Biochemist: What surface of the target does this antibody Fv cover?

Structural biologist: A mostly helical patch and an adjoining loop on a putative pterin-4-alpha-carbinolamine dehydratase from Frankiaceae. Every structure and every effect on binding here is computed, not measured.

Biochemist: The target sequence is: MPTKLDTAEVTDALAALPGWLGDADRIQLRIMVDGDEADAISAEVMRTADEMDHHPVIDRGPGTVTFTVWTHSVGGVTNLDIELARRISALLRAAGVSY

The starting antibody is: VH: EVQLVESGGGLVQPGRSLRLSCTASGFTFSSYFMDWVRQAPGKGLEWVAEILSQSKGSHTEYAESVKGRFTISRDDSKSIVYLQMNSLRTEDTALYYCTRTQLVIRKEFIAKGMDVWGKGTTVTVSS VL: DIQMTQSPSSVSASVGDRVTITCRASQSIISYLNWYQQKPGKAPKLLIYKASTLQSGVPSRFSGSGSGTDFTLTISSLQPEDFASYFCQQTYLPPWTFGGGTKVEME

Computed backbone of the complex, before any changes:
């Protein structure tokens, strides 16, 4: 059962997640990608989310993709969000996406 | 034709250093990730290090067993990837392969694979 | 680190046999799994990437399947040139670990 992390816990977790910003309410990563690469990364992230049964909000902007993660049932960030962020970062490292 | 040729292997004592080189030809070197993979005698494959393409900022990744001791680098003008191996240990004894690693991007699909391998260069670390 | 466990460690087979090799990941790697072939004294050769995509120039008798933690490489009708060692590799999380290998040898 996921438990909402407090601000100190989220701060500690973010120290190990370069590029991710946020607080106990939600965490977020913005990356600079466009075109086919943006589509491919978003699809791979959604496959990871499906595996965990835990999904980010994915927003497409001009030359950017933004991932926002929190747990709706507890109204904030849980260990599931930290793990999803970790996996998103791993996918990006494997594909050589800067963030 | 696409080719990778490793060099710089040899017999060294524990604690010493070696620098391996891998010379690439027949393809646009700067567009590919490059990896080192080693194989101890009679054993399986062990990934050692990766350096990304120039467009990906040439960022590096290392196996935990070599982190802090080995450094991968590339010279895109010469089409060479290097592995600087410091503080060598007997467990580093292996045949070291250089690999070309292709990043494949398609509609809703990303993958990578080591699609070209050199013949390897032997490193023996022994007293 | 993600451990990759291959089984069997060796299999004896005859030309024409269907051969199946398995690879199990210690945690889900979705479909980020490659297969390589290595003949004695030679460098490995990429056969399959992303679990099931056949590398250019690889015969269609080779196929890959699976997702999550359990993956298989199948040779539908073994040929004389297929006697070799086969390695899986995960490309999901660094380090990009290999399985221990499976040796396919003549019965």
């Amino acid at each position: 059962m996921p438990t909402k992390l407090d601000t100190a816990e989220v701060t500690d977790a973010l120290a190990a997640l370069p590029g991710w910003l946020g607080d106990a309410d939600r965490i977020q990563l913005r990356i600079m990608v466009d075109g086919d690469e943006a589509d491919a990364i978003s699809a791979e992230v959604m496959r990871t989310a499906d595996e965990m049964d835990h999904h980010p909000v994915i927003d497409r902007g001009p030359g950017t993709v933004t991932f926002t993660v929190w747990t709706h049932s507890v109204g904030g960030v849980t260990n599931l969000d930290i793990e999803l962020a970790r996996r998103i970062s791993a996918l990006l490292r494997a594909a050589g996406v800067s963030y | 034709e696409v080719q990778l040729v490793e060099s710089g292997g040899g017999l060294v004592q524990p604690g010493r250093s070696l620098r391996l080189s891998c010379t690439a030809s027949g393809f646009t070197f700067s567009s590919y990730f490059m990896d080192w993979v080693r194989q101890a005698p009679g054993k399986g494959l062990e990934w050692v290090a990766e350096i990304l393409s120039q467009s990906k900022g040439s960022h590096t990744e290392y196996a935990e067993s070599v982190k802090g001791r080995f450094t991968i680098s590339r010279d895109d003008s010469k089409s060479i990837v290097y592995l600087q191996m410091n503080s060598l240990r007997t467990e580093d004894t292996a045949l070291y392969y250089c690999t070309r690693t292709q990043l494949v991007i398609r509609k809703e699909f990303i993958a990578k694979g080591m699609d070209v391998w050199g013949k390897g260069t032997t490193v023996t670390v022994s007293s | 680190d993600i451990q990759m466990t291959q089984s069997p460690s060796s299999v004896s087979a005859s030309v024409g046999d269907r051969v199946t090799i398995t690879c199990r990941a210690s945690q889900s790697i979705i479909s980020y799994l490659n297969w390589y072939q290595q003949k004695p004294g030679k460098a490995p050769k990429l056969l399959i990437y992303k679990a099931s995509t056949l590398q250019s120039g690889v015969p269609s008798r080779f196929s890959g399947s699976g997702s999550g933690t359990d993956f298989t490489l199948t040779i539908s009708s073994l040929q004389p040139e297929d006697f070799a060692s086969y390695f899986c590799q995960q490309t999901y999380l660094p380090p990009w670990t290999f399985g221990g290998g499976t040796k396919v040898e003549m019965e």

Numbering runs sequentially along each chain. Antibody residues are marked heavy or light, and the rest are the target's. How would you classify heavy I105F: affinity-enhancing, affinity-reducing or neutral?

Structural biologist: Strongly affinity-reducing, by prediction. Heavy Ile105 in CDR-H3 rests against target Glu37. With phenylalanine, the complex has no reliable modelled arrangement. The ring may be too bulky, but there are no contacts to confirm that. The start remains the running best.

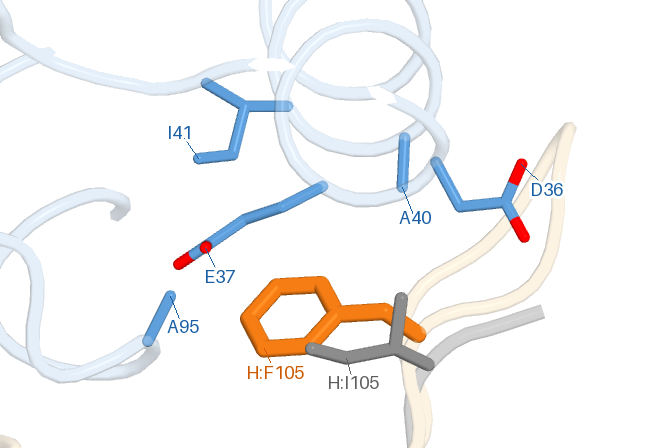
Heavy I105F, with the old side chain gray, the new one orange, and target residues, including Asp36 and Glu37, blue. In every panel, a dashed line is a polar contact in that particular model; some don't hold up in repeat predictions, and the text doesn't count them.

Biochemist: Would heavy I110L with light Y32F hurt the grip?

Structural biologist: No, it is predicted to improve, making this the running best. In CDR-H3, heavy Leu110 keeps the backbone hydrogen bond to target Glu44 and the packing against Glu44 and Ala95, while giving up Ala40 and Ile41. In CDR-L1, light Phe32 lacks the hydroxyl that bonded to Glu44 but still lies against it and Leu91. Light Tyr92 also gains a hydrogen bond to target Thr48. Neither change can take the credit alone.

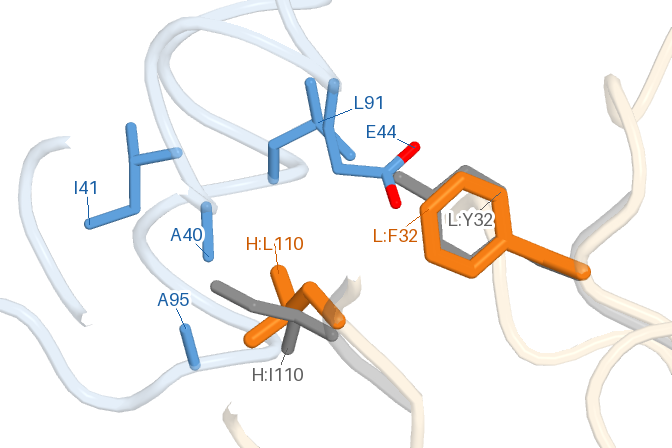
Heavy I110L and light Y32F with target Ala40, Ile41, Glu44, Leu91 and Ala95.

Biochemist: What's the binding outcome of light F32I?

Structural biologist: A predicted reduction, so light Phe32 stays. Its ring sits against target Glu44 and Leu91, which isoleucine only grazes. A shorter, branched side chain probably cannot replace that broad, flat face.

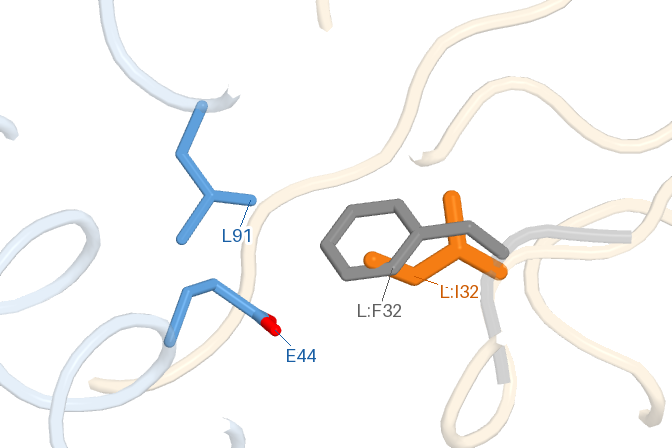
Light F32I with target Glu44 and Leu91.

Biochemist: Would heavy L103H with heavy E108G strengthen the grip?

Structural biologist: No, the modelled grip weakens, and both CDR-H3 changes are dropped. Heavy His103 keeps leucine's contact with target Ala95 and adds hydrogen bonds to the Ala94 and Ala95 backbone, while heavy Lys56 loses its own to Ala95. Heavy Gly108 keeps the backbone bond to target Arg47 but loses the packing against Ala43. That loss, or glycine's flexibility, may outweigh the new bonds.

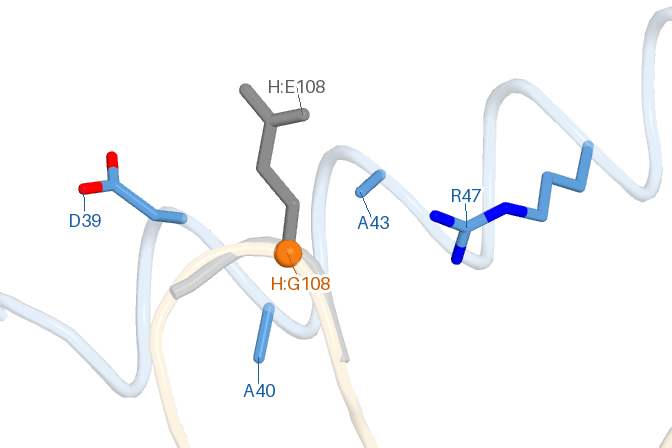
Heavy E108G with target Asp39, Ala40, Ala43 and Arg47.

Biochemist: Gain, loss or no change from heavy F33Y with heavy L110T?

Structural biologist: A large computed loss, so neither is kept. Heavy Phe33 in CDR-H1 only brushes target Ala94 through Gly96, whereas tyrosine bonds to the Ala95 backbone. Heavy Thr110 retains the backbone bond to Glu44 but trades packing against Glu44 and Ala95 for Ala40. Losing leucine's nonpolar bulk is a plausible cause, though this design doesn't isolate it.

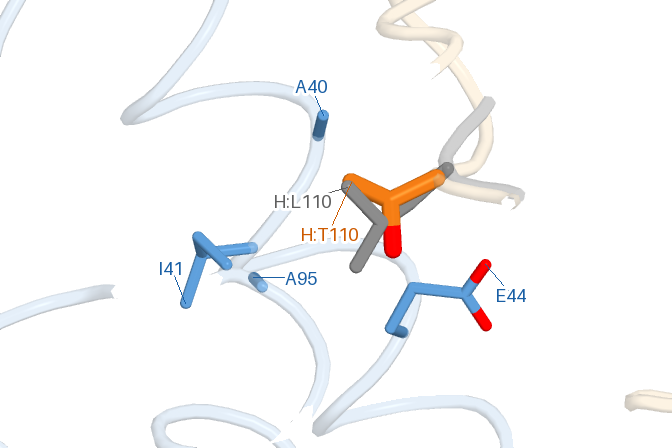
Heavy L110T with target Ala40, Ile41, Glu44 and Ala95.

Biochemist: Is heavy L52W a gain-of-affinity change?

Structural biologist: Yes, predicted affinity improves, and this becomes the running best. Heavy Leu52 in CDR-H2 meets target Gly96, while tryptophan spreads across Arg93, Gly96, Val97 and Ser98. Covering more of that loop probably helps, even though heavy Lys56 loses its bond to the Ala95 backbone.

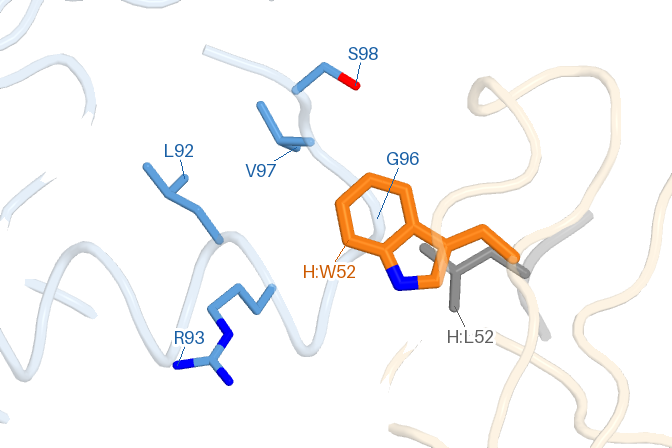
Heavy L52W with target Arg93, Gly96, Val97 and Ser98.

Biochemist: How would you classify heavy K56R with heavy A111K?

Structural biologist: Sharply affinity-reducing in the prediction, so the running best stands. In CDR-H2, heavy Arg56 preserves lysine's salt bridge to target Glu37 and adds hydrogen bonds to the Ala95 and Gly96 backbone. Heavy position 111 has no lasting target contact either way. The contacts don't explain the drop; perhaps lysine there disturbs the shape of CDR-H3.

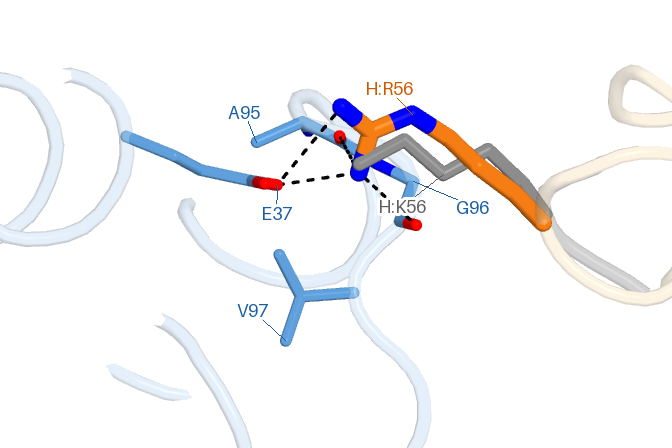
Heavy K56R with target Glu37, Ala95, Gly96 and Val97.

Biochemist: Would light Q27G with light S28N hurt the grip?

Structural biologist: No, binding is expected to hold steady, and the running best is unchanged. Light Gln27 only skims target Arg87, so glycine gives up little. Light Asn28 leans on target Glu51, where serine made a hydrogen bond. This edge of CDR-L1 seems tolerant.

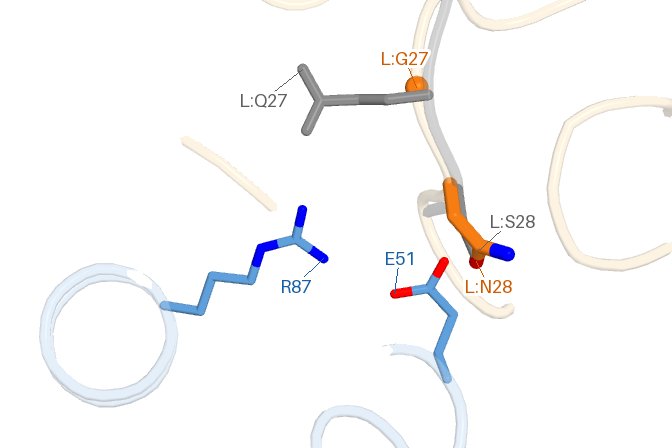
Light Q27G and S28N with target Glu51 and Arg87.

Biochemist: What's the outcome of heavy W52T with light L93M?

Structural biologist: A predicted improvement, and both are carried forward. Heavy Thr52 surrenders tryptophan's broad contact and hardly reaches target Gly96. In CDR-L3, light Met93 lies against target Ala90, whereas leucine met Arg87. Heavy Phe33 gains packing against Ala95, and heavy Leu110 picks up its backbone bond to Glu44. The neighbors may settle better, or methionine may offset a cost of losing the ring.

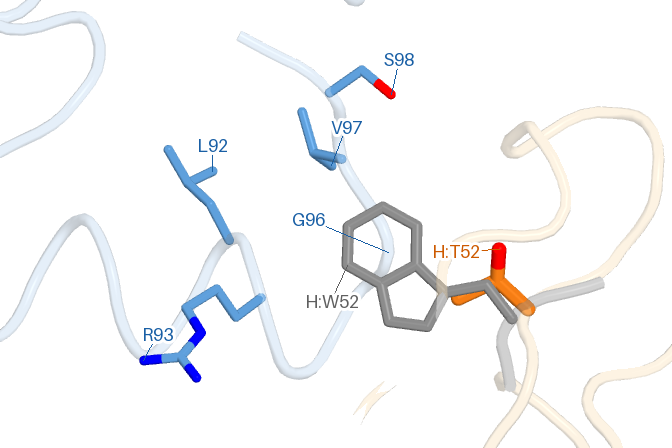
Heavy W52T with target Arg93, Gly96, Val97 and Ser98.

Biochemist: Would heavy L103N with heavy E108R strengthen the grip?

Structural biologist: No, the predicted grip is much weaker, and both are discarded. Heavy Asn103 scarcely reaches target Ala95, where leucine nestled, and heavy Arg108 loses glutamate's contacts with Ala43 and Arg47. The antibody shifts, gaining light-chain contacts but breaking the salt bridge from heavy Glu61 to target Arg93. One or both original residues probably help set its orientation.

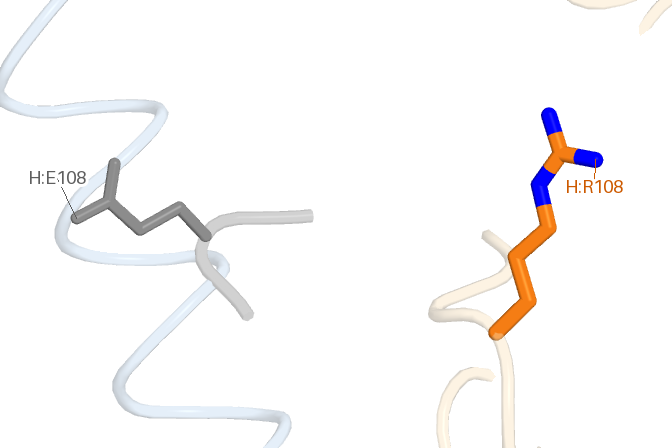
Heavy E108R, with the old antibody overlaid on the new pose and no target residue near enough to draw.

Biochemist: Gain, loss or no change from light F32Y with light W96Y?

Structural biologist: A computed loss, so the running best holds. Light Tyr32 restores the hydrogen bond to target Glu44, and light Tyr96 in CDR-L3 touches Ala94 as tryptophan did. Contacts elsewhere are traded, with light Ile30 losing Glu51 and light Pro94 losing Arg93 while the heavy chain gains some. Both designs comparing tyrosine with phenylalanine at light 32 favor phenylalanine, but each includes another change.

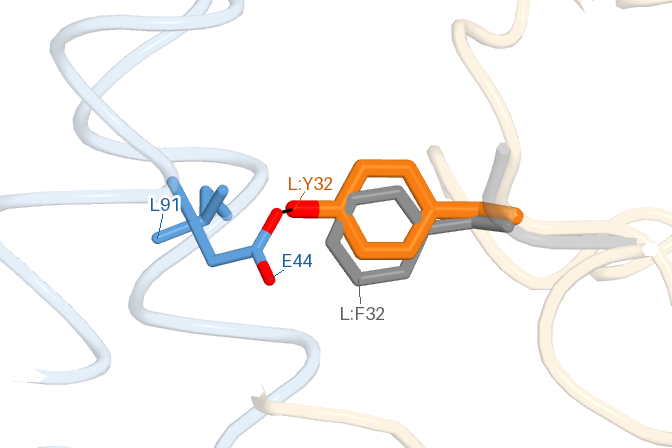
Light F32Y with target Glu44 and Leu91.

Biochemist: Is heavy L110P a gain-of-affinity change?

Structural biologist: No, predicted affinity falls steeply, so leucine stays. Heavy Leu110 bonds through its backbone to target Glu44 and fits against Glu44 and Ala95. With proline, no dependable placement emerges. Proline lacks an amide hydrogen and restricts the backbone, so it may break that bond or bend the loop.

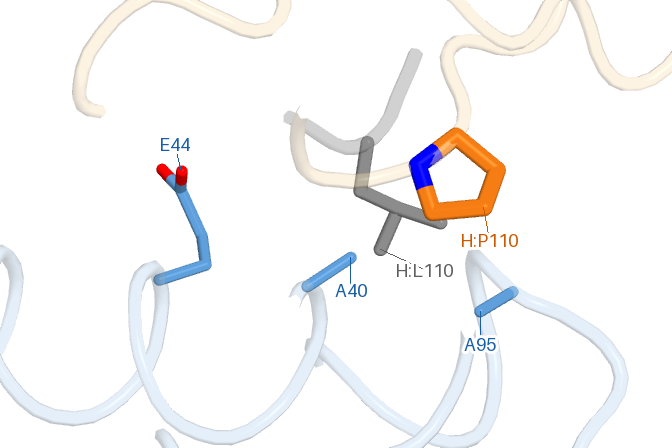
Heavy L110P with target Ala40, Glu44 and Ala95.

Biochemist: How would you classify light K50R with light Y92A?

Structural biologist: Neutral, by prediction, and neither is adopted. In CDR-L2, light Arg50 keeps lysine's salt bridge to target Glu44, still near the like-charged Arg47. In CDR-L3, light Ala92 loses tyrosine's hydrogen bond to Thr48 and most of its contact with Leu91. Either those matter little or arginine compensates.

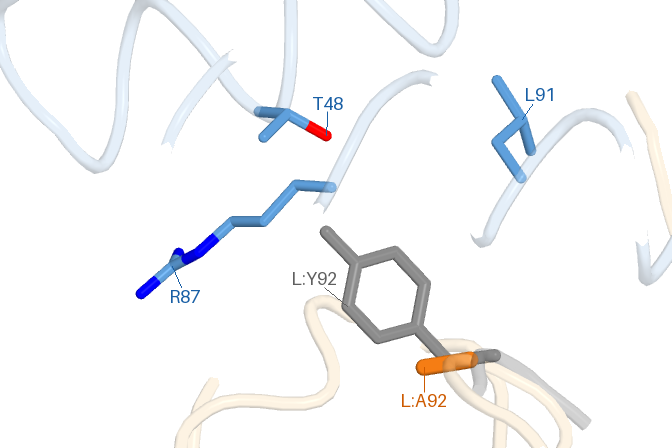
Light Y92A with target Thr48, Arg87 and Leu91.

Biochemist: Would heavy L103M with light K50S hurt the grip?

Structural biologist: Yes, modelled binding weakens greatly, so neither stays. Heavy Met103 meets target Ala95 as leucine did, but light Ser50 loses the salt bridge to Glu44. The missing positive charge is the likelier cause, although methionine could contribute.

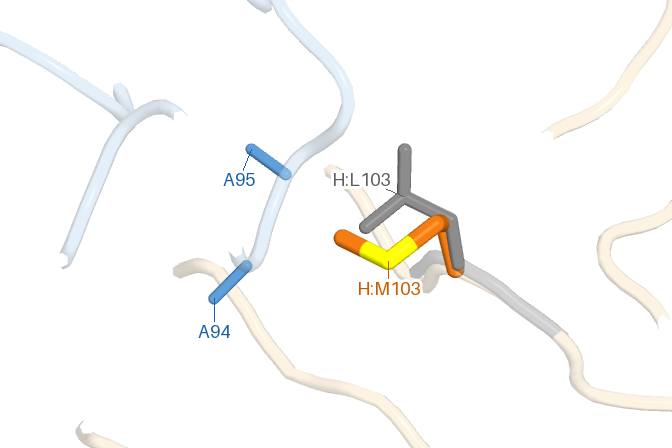
Heavy L103M with target Ala94 and Ala95.

Biochemist: What's the outcome of heavy F33E with heavy T52L?

Structural biologist: A large predicted reduction, and both are set aside. Heavy Phe33 covers target Ala95 and Gly96, whereas glutamate finds no stable contact. Heavy Leu52 regains packing against Gly96, but heavy Lys112 loses its bond to the Ala94 backbone. Earlier designs accommodate that leucine, so I suspect the charge replacing a ring beside small, uncharged residues.

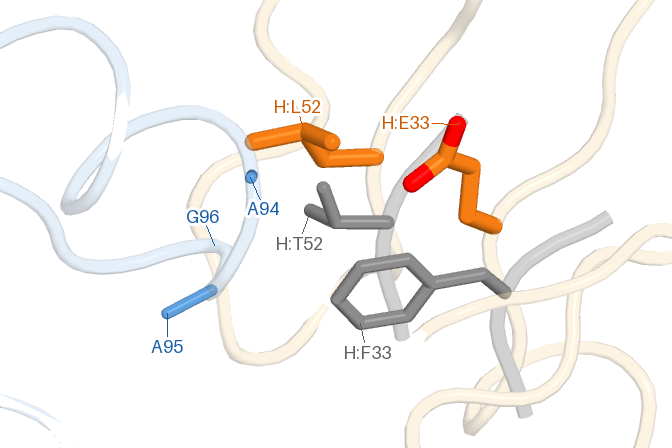
Heavy F33E and T52L with target Ala94, Ala95 and Gly96.

Biochemist: Which design is best overall?

Structural biologist: The one carrying heavy L52T and I110L with light Y32F and L93M. It is predicted to bind far better than the start, with a confidently modelled interface.

Its sequence is: VH: EVQLVESGGGLVQPGRSLRLSCTASGFTFSSYFMDWVRQAPGKGLEWVAEITSQSKGSHTEYAESVKGRFTISRDDSKSIVYLQMNSLRTEDTALYYCTRTQLVIRKEFLAKGMDVWGKGTTVTVSS VL: DIQMTQSPSSVSASVGDRVTITCRASQSIISFLNWYQQKPGKAPKLLIYKASTLQSGVPSRFSGSGSGTDFTLTISSLQPEDFASYFCQQTYMPPWTFGGGTKVEME

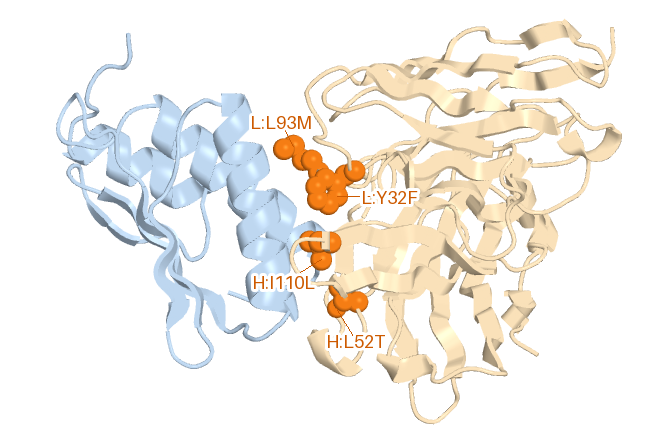
The whole final complex, with the target pale blue, the antibody pale orange, and side chains that differ from the start as orange spheres.

Biochemist: What does this target want from a binder?

Structural biologist: The predictions favor nonpolar side chains over its small residues: heavy Phe33, Leu103 and Leu110 around target Ala95, and light Trp96 on Ala94. They favor a ring at light 32 against Glu44 and Leu91, and isoleucine over phenylalanine at heavy 105. Target Glu44 appears to want both a backbone bond from heavy 110 and a positive charge at light 50. The best design also retains salt bridges from heavy Lys56 to Glu37 and heavy Glu61 to Arg93, with heavy Glu108 against Ala43 and Arg47. Heavy 52 does well as tryptophan, and better as threonine paired with light Met93.

They disfavor proline at heavy 110 and isoleucine at light 32. With less certainty, since the changes come in pairs, they also disfavor polar replacements around Ala95, glycine or arginine at heavy 108, and lysine at heavy 111. Extra hydrogen bonds repeatedly fail to bring a predicted gain, so preserving the packing and the shape of CDR-H3 looks the better guide.